# A nanobody against a YueH-like protein

Target, the YueH-like protein from Salinicoccus: MLQIQTSINDARMPVFIFPHEERNTYIVSIPDMNFSLEYSRALTEADQAEEIVLHLFNVMDEAACEAVARDITRATSTK

Starting nanobody, numbered sequentially along the chain: QVQLVESGGGSVQPGESLRLSCQASGRSKGGLIMAWYRQAPGKQRELVARIFKNGSTVYGDSAWGRFTISRDNTRNTVYLQMTSLNVEDTAVYYCNGKRYTWIDGFTVEDYWGRGTQVTVSS

All structures and binding effects described here were predicted by a model, and none is an experimental result.

## The aromatic residues of CDR3 and CDR2

Round 1 introduced Y100D, T101S and F106M into CDR3, and the variant was expected to be a much weaker binder. The binder's Tyr100 had packed against target residues Ala49, Glu50, Val53 and Glu66, hydrogen-bonding to the last. Its Phe106 had covered the target's Ala49, Glu66 and Arg70, while Thr101 only grazed target Ala46. The variant could not be placed reliably, plausibly because aspartate brought a negative charge between two glutamates. The start remained the working design.

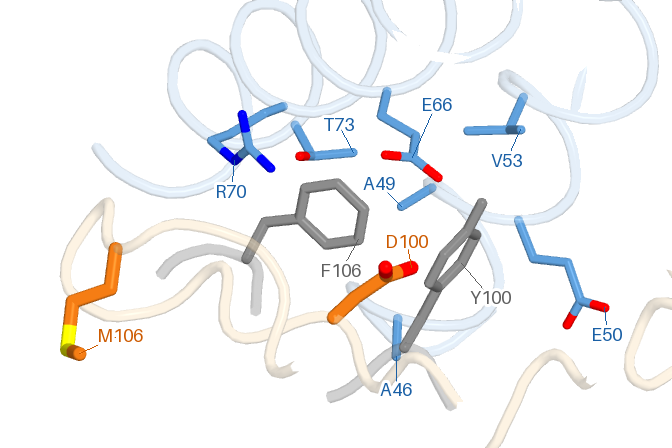
Y100D and F106M near target Ala49, Glu50, Val53, Glu66 and Arg70, with old side chains gray, new ones orange and target residues blue. Throughout, dashed lines are the polar contacts of just the one model drawn; the description keeps to bonds found in a majority of the models.

Round 2 combined Y100V, W102D and F106N, which proved far inferior by the score. The binder's Trp102 had rested on the target's Glu45, Thr73 and Ser77. All three CDR3 rings gave way to small or polar side chains, probably removing much of the buried surface, and no dependable binding arrangement emerged.

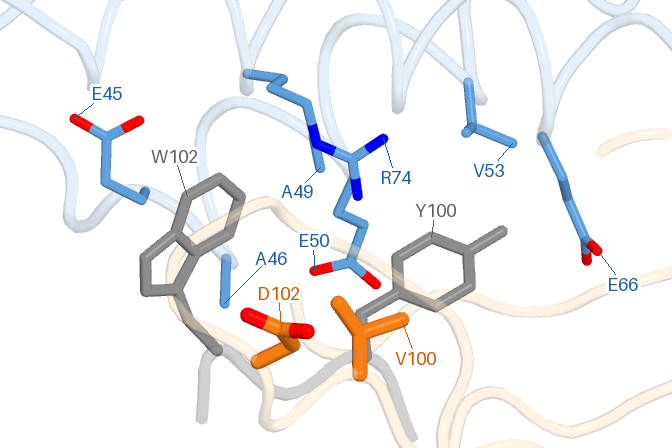
Y100V and W102D near target Glu45, Ala46, Ala49, Glu50 and Val53.

Round 3 tried R50N, F52N and Y100M, and a much weaker binder was expected. In CDR2, Arg50 had formed a salt bridge with the target's Glu62 and leaned on its Phe57, while Phe52 had covered target Glu50, Val53, Leu54 and Phe57. Asparagine offers neither a positive charge nor a broad nonpolar face, which may explain why the model again could not settle on a complex.

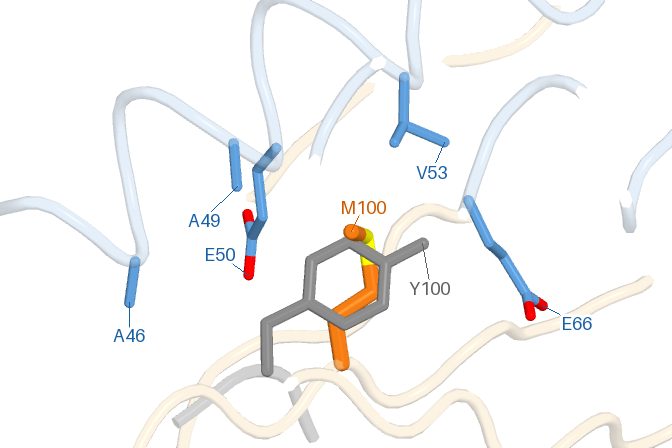
Y100M near target Ala49, Glu50, Val53 and Glu66.

## CDR3 along the target's helices

Round 4 made I33V, W102F and G105E. The variant was superior by the score and became the working design. Val33, in CDR1, still touched target Glu50, and Phe102 kept the tryptophan's partners while adding target Ala46. Where glycine had made no lasting contact, Glu105 formed a salt bridge with the target's Arg74. The binder's Phe106 gained a backbone hydrogen bond to target Arg70, although its Tyr100 lost contact with target Ala49 and Glu66. No single mutation could be credited.

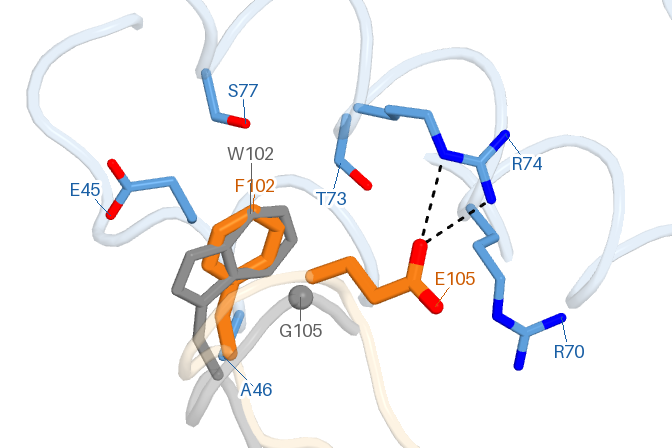
W102F and G105E near target Glu45, Ala46, Thr73, Arg74 and Ser77.

Round 5 added S56G, Y100F and F106L, giving what was expected to be a stronger binder, and all three were carried forward. Tyr100 had already lost its hydrogen bond, so its hydroxyl was probably dispensable, and Phe100 packed against the target's Ala49, Glu50 and Val53. Leu106 let go of target Glu66 but held Ala49, Ala69 and Arg70. Gly56 only brushed target Leu54, on which serine had packed. Nearby, the binder's Asn54 gained a hydrogen bond to target Glu51, while its Lys53 lost a backbone bond to target Glu50.

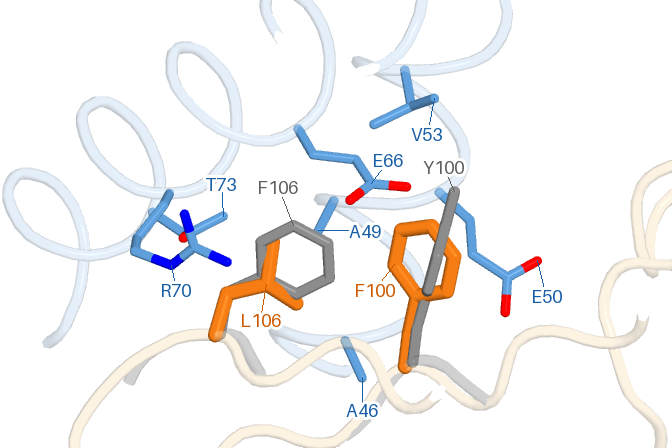
F106L and Y100F near target Ala49, Glu50, Val53, Glu66 and Arg70.

Round 6 tested T101S, F102H and E105D, and the result was inferior by the score. His102 hydrogen-bonded to the target's Thr73 but no longer reached its Ser77. Asp105 kept the salt bridge to target Arg74, and Ser101 remained peripheral. The smaller, more polar ring at 102 may have covered this patch less well.

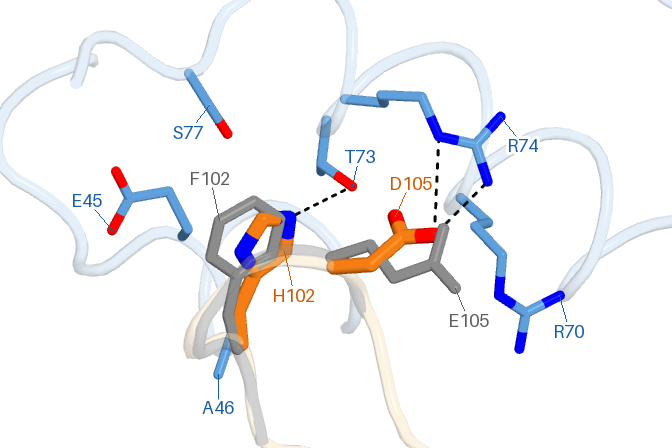
F102H and E105D near target Glu45, Ala46, Thr73, Arg74 and Ser77.

## The acidic patches and the surface around target Phe57

In round 7, R50Q, K53N and V58I yielded a variant expected to bind much more weakly. Gln50 made no stable contact, forfeiting arginine's salt bridge to target Glu62. Asn53 replaced lysine's salt bridges to target Asp47 and Glu50 with hydrogen bonds to Glu50, and the binder's Lys98 lost its bridge to target Glu66. Ile58 added target Leu54 to valine's contact with Phe57. Removing two positive charges from this acidic interface was a likely cost.

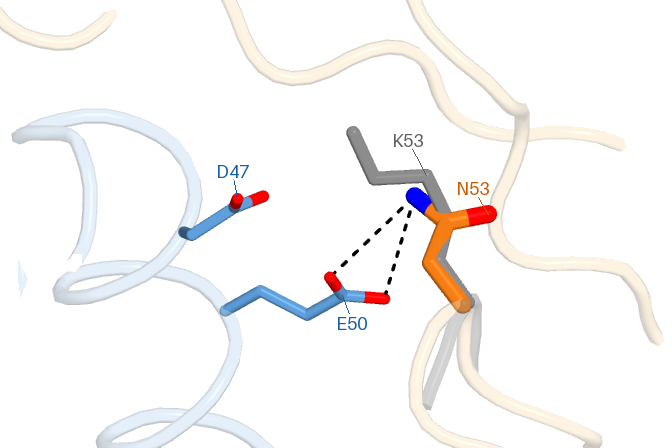
K53N beside target Asp47 and Glu50.

Round 8 paired V33T with V108I. Superior by the score, this variant became the working design. Thr33 lay against the target's Glu50 and Ile108 against its Glu66, just as the valines had, while the binder's Lys98 lost its salt bridge to target Glu62. These contacts did not explain the gain.

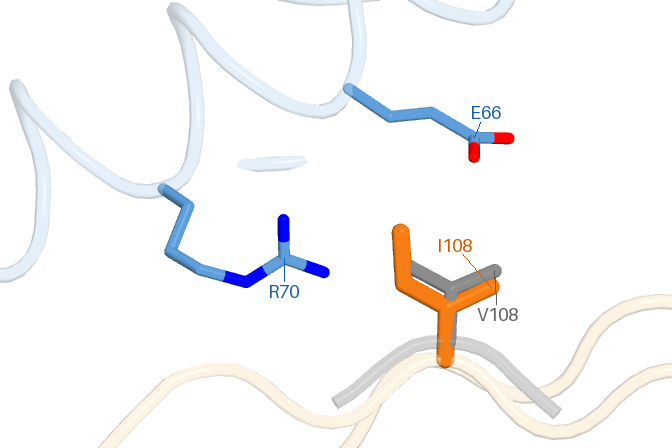
V108I near target Glu66 and Arg70.

Round 9 brought G31D, F52S and V58I, and the design was expected to be a far weaker binder. Phe52 had covered the target's Val53, Leu54 and Phe57, whereas Ser52 reached only its Glu50. Ile58 again touched target Leu54, and Asp31 stayed clear of the target. Polar contacts were reshuffled, with the binder's Lys53 losing its salt bridge to target Glu50 and its Lys98 regaining one to target Glu62. Uncovering the hydrophobic patch was the likeliest cause.

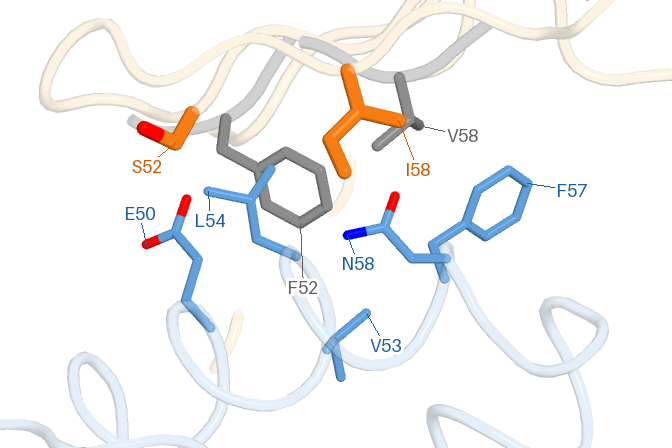
F52S and V58I near target Val53, Leu54 and Phe57.

With V58I, F102Y and D104G, round 10 came out inferior by the score. Tyr102 kept every contact of the phenylalanine and added a hydrogen bond to target Ser77, while position 104 made no steady contact in either form. Ile58 stayed on the target's Phe57, but the binder's Phe52 lost that partner, perhaps crowded by its larger neighbour. As in round 6, an extra hydrogen bond from 102 did not ensure a better design.

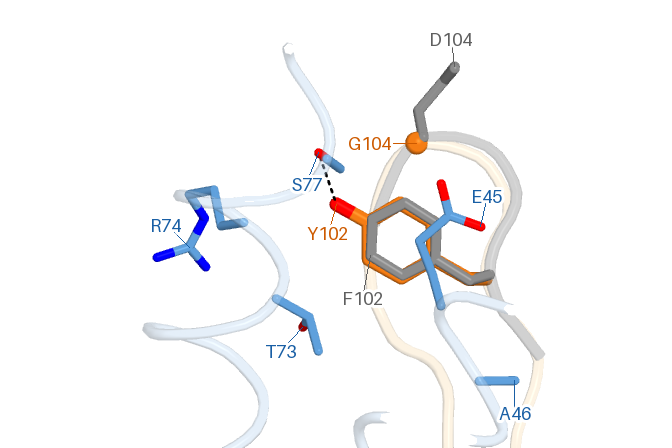
F102Y and D104G near target Glu45, Ala46, Thr73 and Ser77.

## The rim of CDR1 and CDR2

Round 11 made G31D and T57I, leaving the design about level by the score, and neither was kept. Asp31, like glycine, had no regular partner, and Ile57 skimmed target Leu54 as threonine had. Both seemed too peripheral to matter, suggesting that G31D had not caused the drop in round 9.

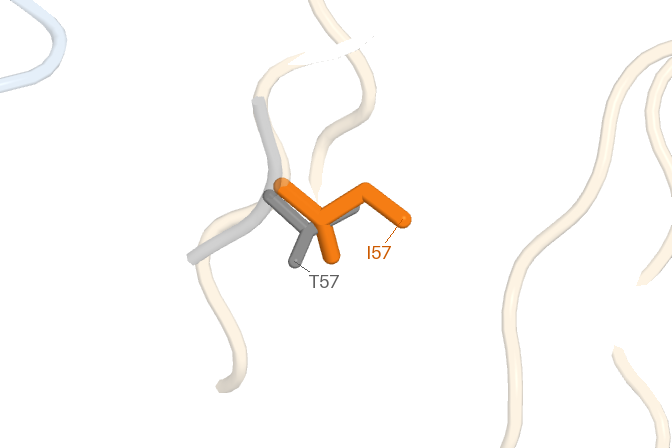
T57I, with no target residue close enough to be drawn.

Round 12 introduced G56R, V58W and L106I, and the variant was far inferior by the score. Arg56 packed on the target's Leu54 and Trp58 on its Phe57, but the binder's Phe52 lost hold of Phe57. In CDR3, Ile106 exchanged target Ala69 for Thr73, and Phe102 lost target Ala46. Despite some new contacts elsewhere, the bulkier CDR2 may have disturbed the existing fit.

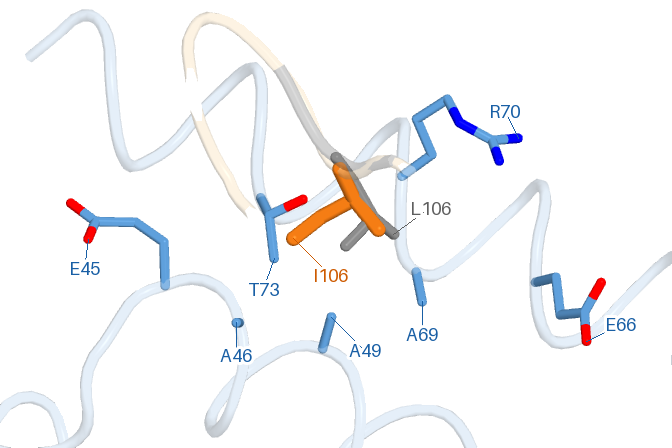
L106I near target Ala49, Ala69, Arg70 and Thr73.

Round 13 combined G31D with K53T and was expected to bind about as well as the working design, which stayed in place. Asp31 again made no steady contact. Thr53 gave up lysine's salt bridges to target Asp47 and Glu50, but packed against Glu50 and hydrogen-bonded to it. A positive charge at 53 therefore seemed optional, which pointed to R50Q as the likelier culprit in round 7.

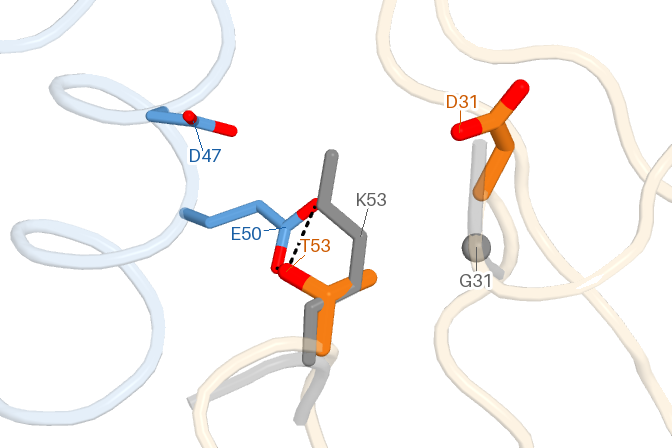
K53T and G31D, with target Asp47 and Glu50.

Round 14 tried G56R, V58Y and I108V, for which much weaker binding was expected. Arg56 again met target Leu54, Tyr58 spread over target Phe57 and Asn58, and Val108 still touched target Glu66. This time the binder's Phe52 lost target Val53. The resemblance to round 12 suggested crowding in CDR2, although the effects of positions 56 and 58 could not be separated.

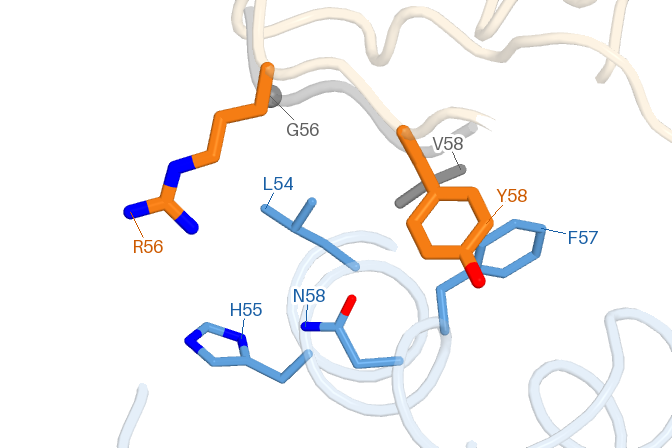
V58Y and G56R near target Leu54, His55, Phe57 and Asn58.

## The CDR3 contact face and nearby loops

In round 15, F100L, F102L and I108P left the design far inferior by the score. Leu100 kept the ring's partners and added target Glu66, but Leu102 retained only target Thr73, losing Glu45, Ala46 and Ser77. Pro108 no longer touched target Glu66, and the binder's Phe52 lost target Phe57. Leucine seemed too small to span the patch at 102, and proline may also have distorted the loop.

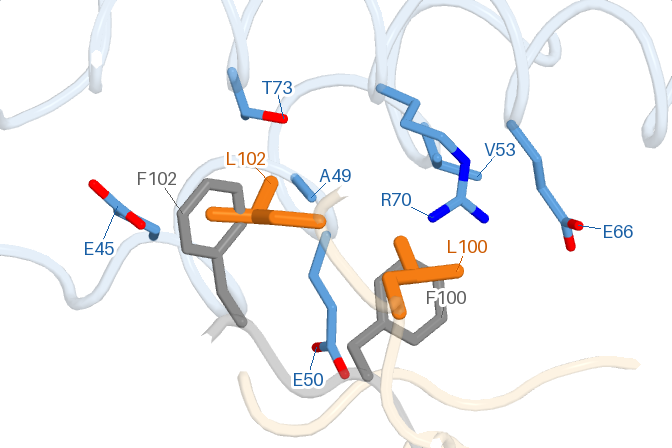
F100L and F102L near target Glu45, Ala49, Glu50, Val53 and Thr73.

Round 16 paired F100Q with T101F, and the expectation was a much weaker binder. Gln100 left the target's Ala49, Glu50 and Val53 and merely grazed its Ala46, while Phe101 found no lasting partner. The nanobody shifted on the target, and its Phe102 lost target Glu45. A polar amide at 100 apparently could not anchor the loop, and a ring next door was no substitute.

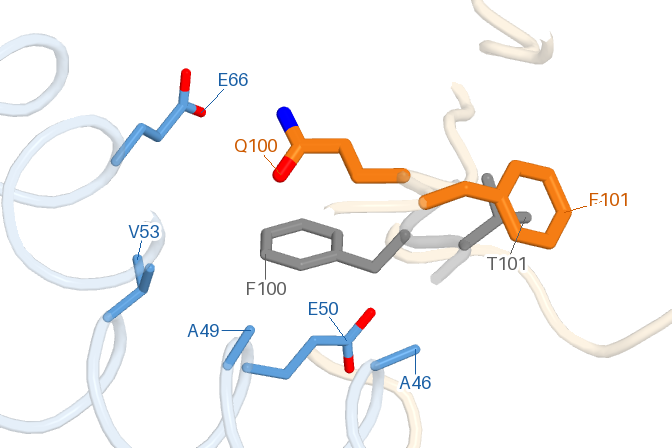
F100Q and T101F near target Ala46, Ala49, Glu50 and Val53.

Round 17 made T33V, G56N and T101A, which was inferior by the score. Val33 still met target Glu50, and Ala101 remained marginal. Asn56 packed on target Leu54, but the binder's Asn54 lost its hydrogen bond to target Glu51, and framework Leu47 lost target Phe57. Glycine may have allowed a more suitable CDR2 turn, though the reversal at 33 could also have contributed.

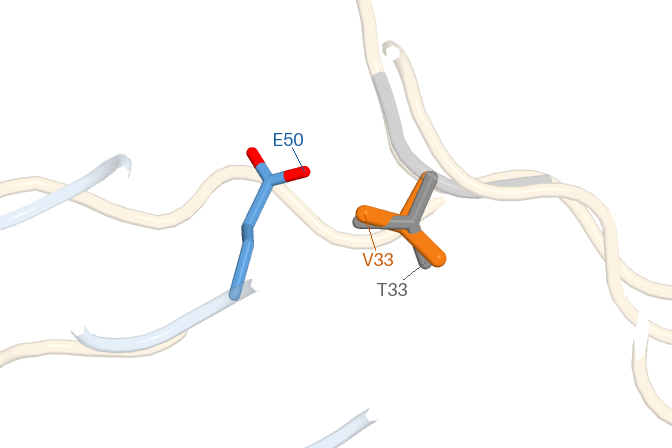
T33V beside target Glu50.

## What the target asks of a binder

The best design came from round 8 and carried I33T, S56G, Y100F, W102F, G105E, F106L and V108I. It was far superior to the start by the score, with a confidently predicted interface.

Its sequence: QVQLVESGGGSVQPGESLRLSCQASGRSKGGLTMAWYRQAPGKQRELVARIFKNGGTVYGDSAWGRFTISRDNTRNTVYLQMTSLNVEDTAVYYCNGKRFTFIDELTIEDYWGRGTQVTVSS

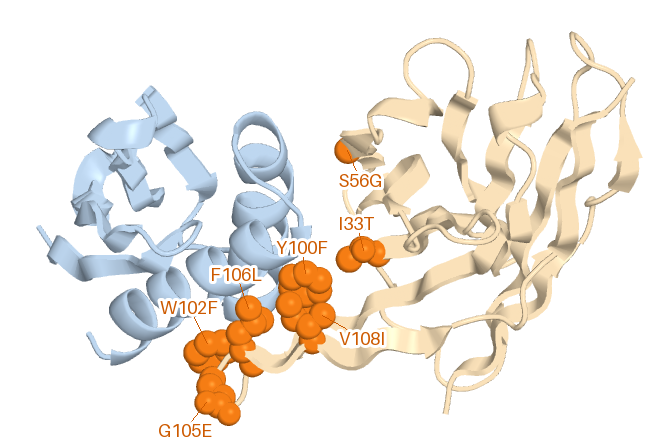
The whole final complex, with the target pale blue, the binder pale orange and side chains that differ from the start as orange spheres.

The predictions favored three phenylalanines on the binder: Phe52 over target Val53, Leu54 and Phe57; Phe100 over target Ala49, Glu50 and Val53; and Phe102 over target Glu45, Ala46, Thr73 and Ser77. Aliphatic side chains completed the packing, with Leu106 on target Ala49, Ala69 and Arg70, Ile108 on target Glu66, and Leu47 and Val58 on target Phe57. The binder's small Thr33 sat against target Glu50.

The target's acids were met by positive charges and hydrogen-bond donors. The binder's Arg50 and Tyr37 engaged target Glu62, its Lys98 target Glu66, and its Asn54 target Glu51. Binder position 53 accepted lysine or threonine. The salt bridge from Glu105 to target Arg74 was less certain, since it appeared earlier but was not among the final contacts.

Because mutations always came in groups, the cautions are inferences. The predictions disfavored small or polar replacements for the three rings, loss of Arg50, and larger side chains at 56 and 58. They favored preserving close nonpolar packing over adding hydrogen bonds or bulk around it.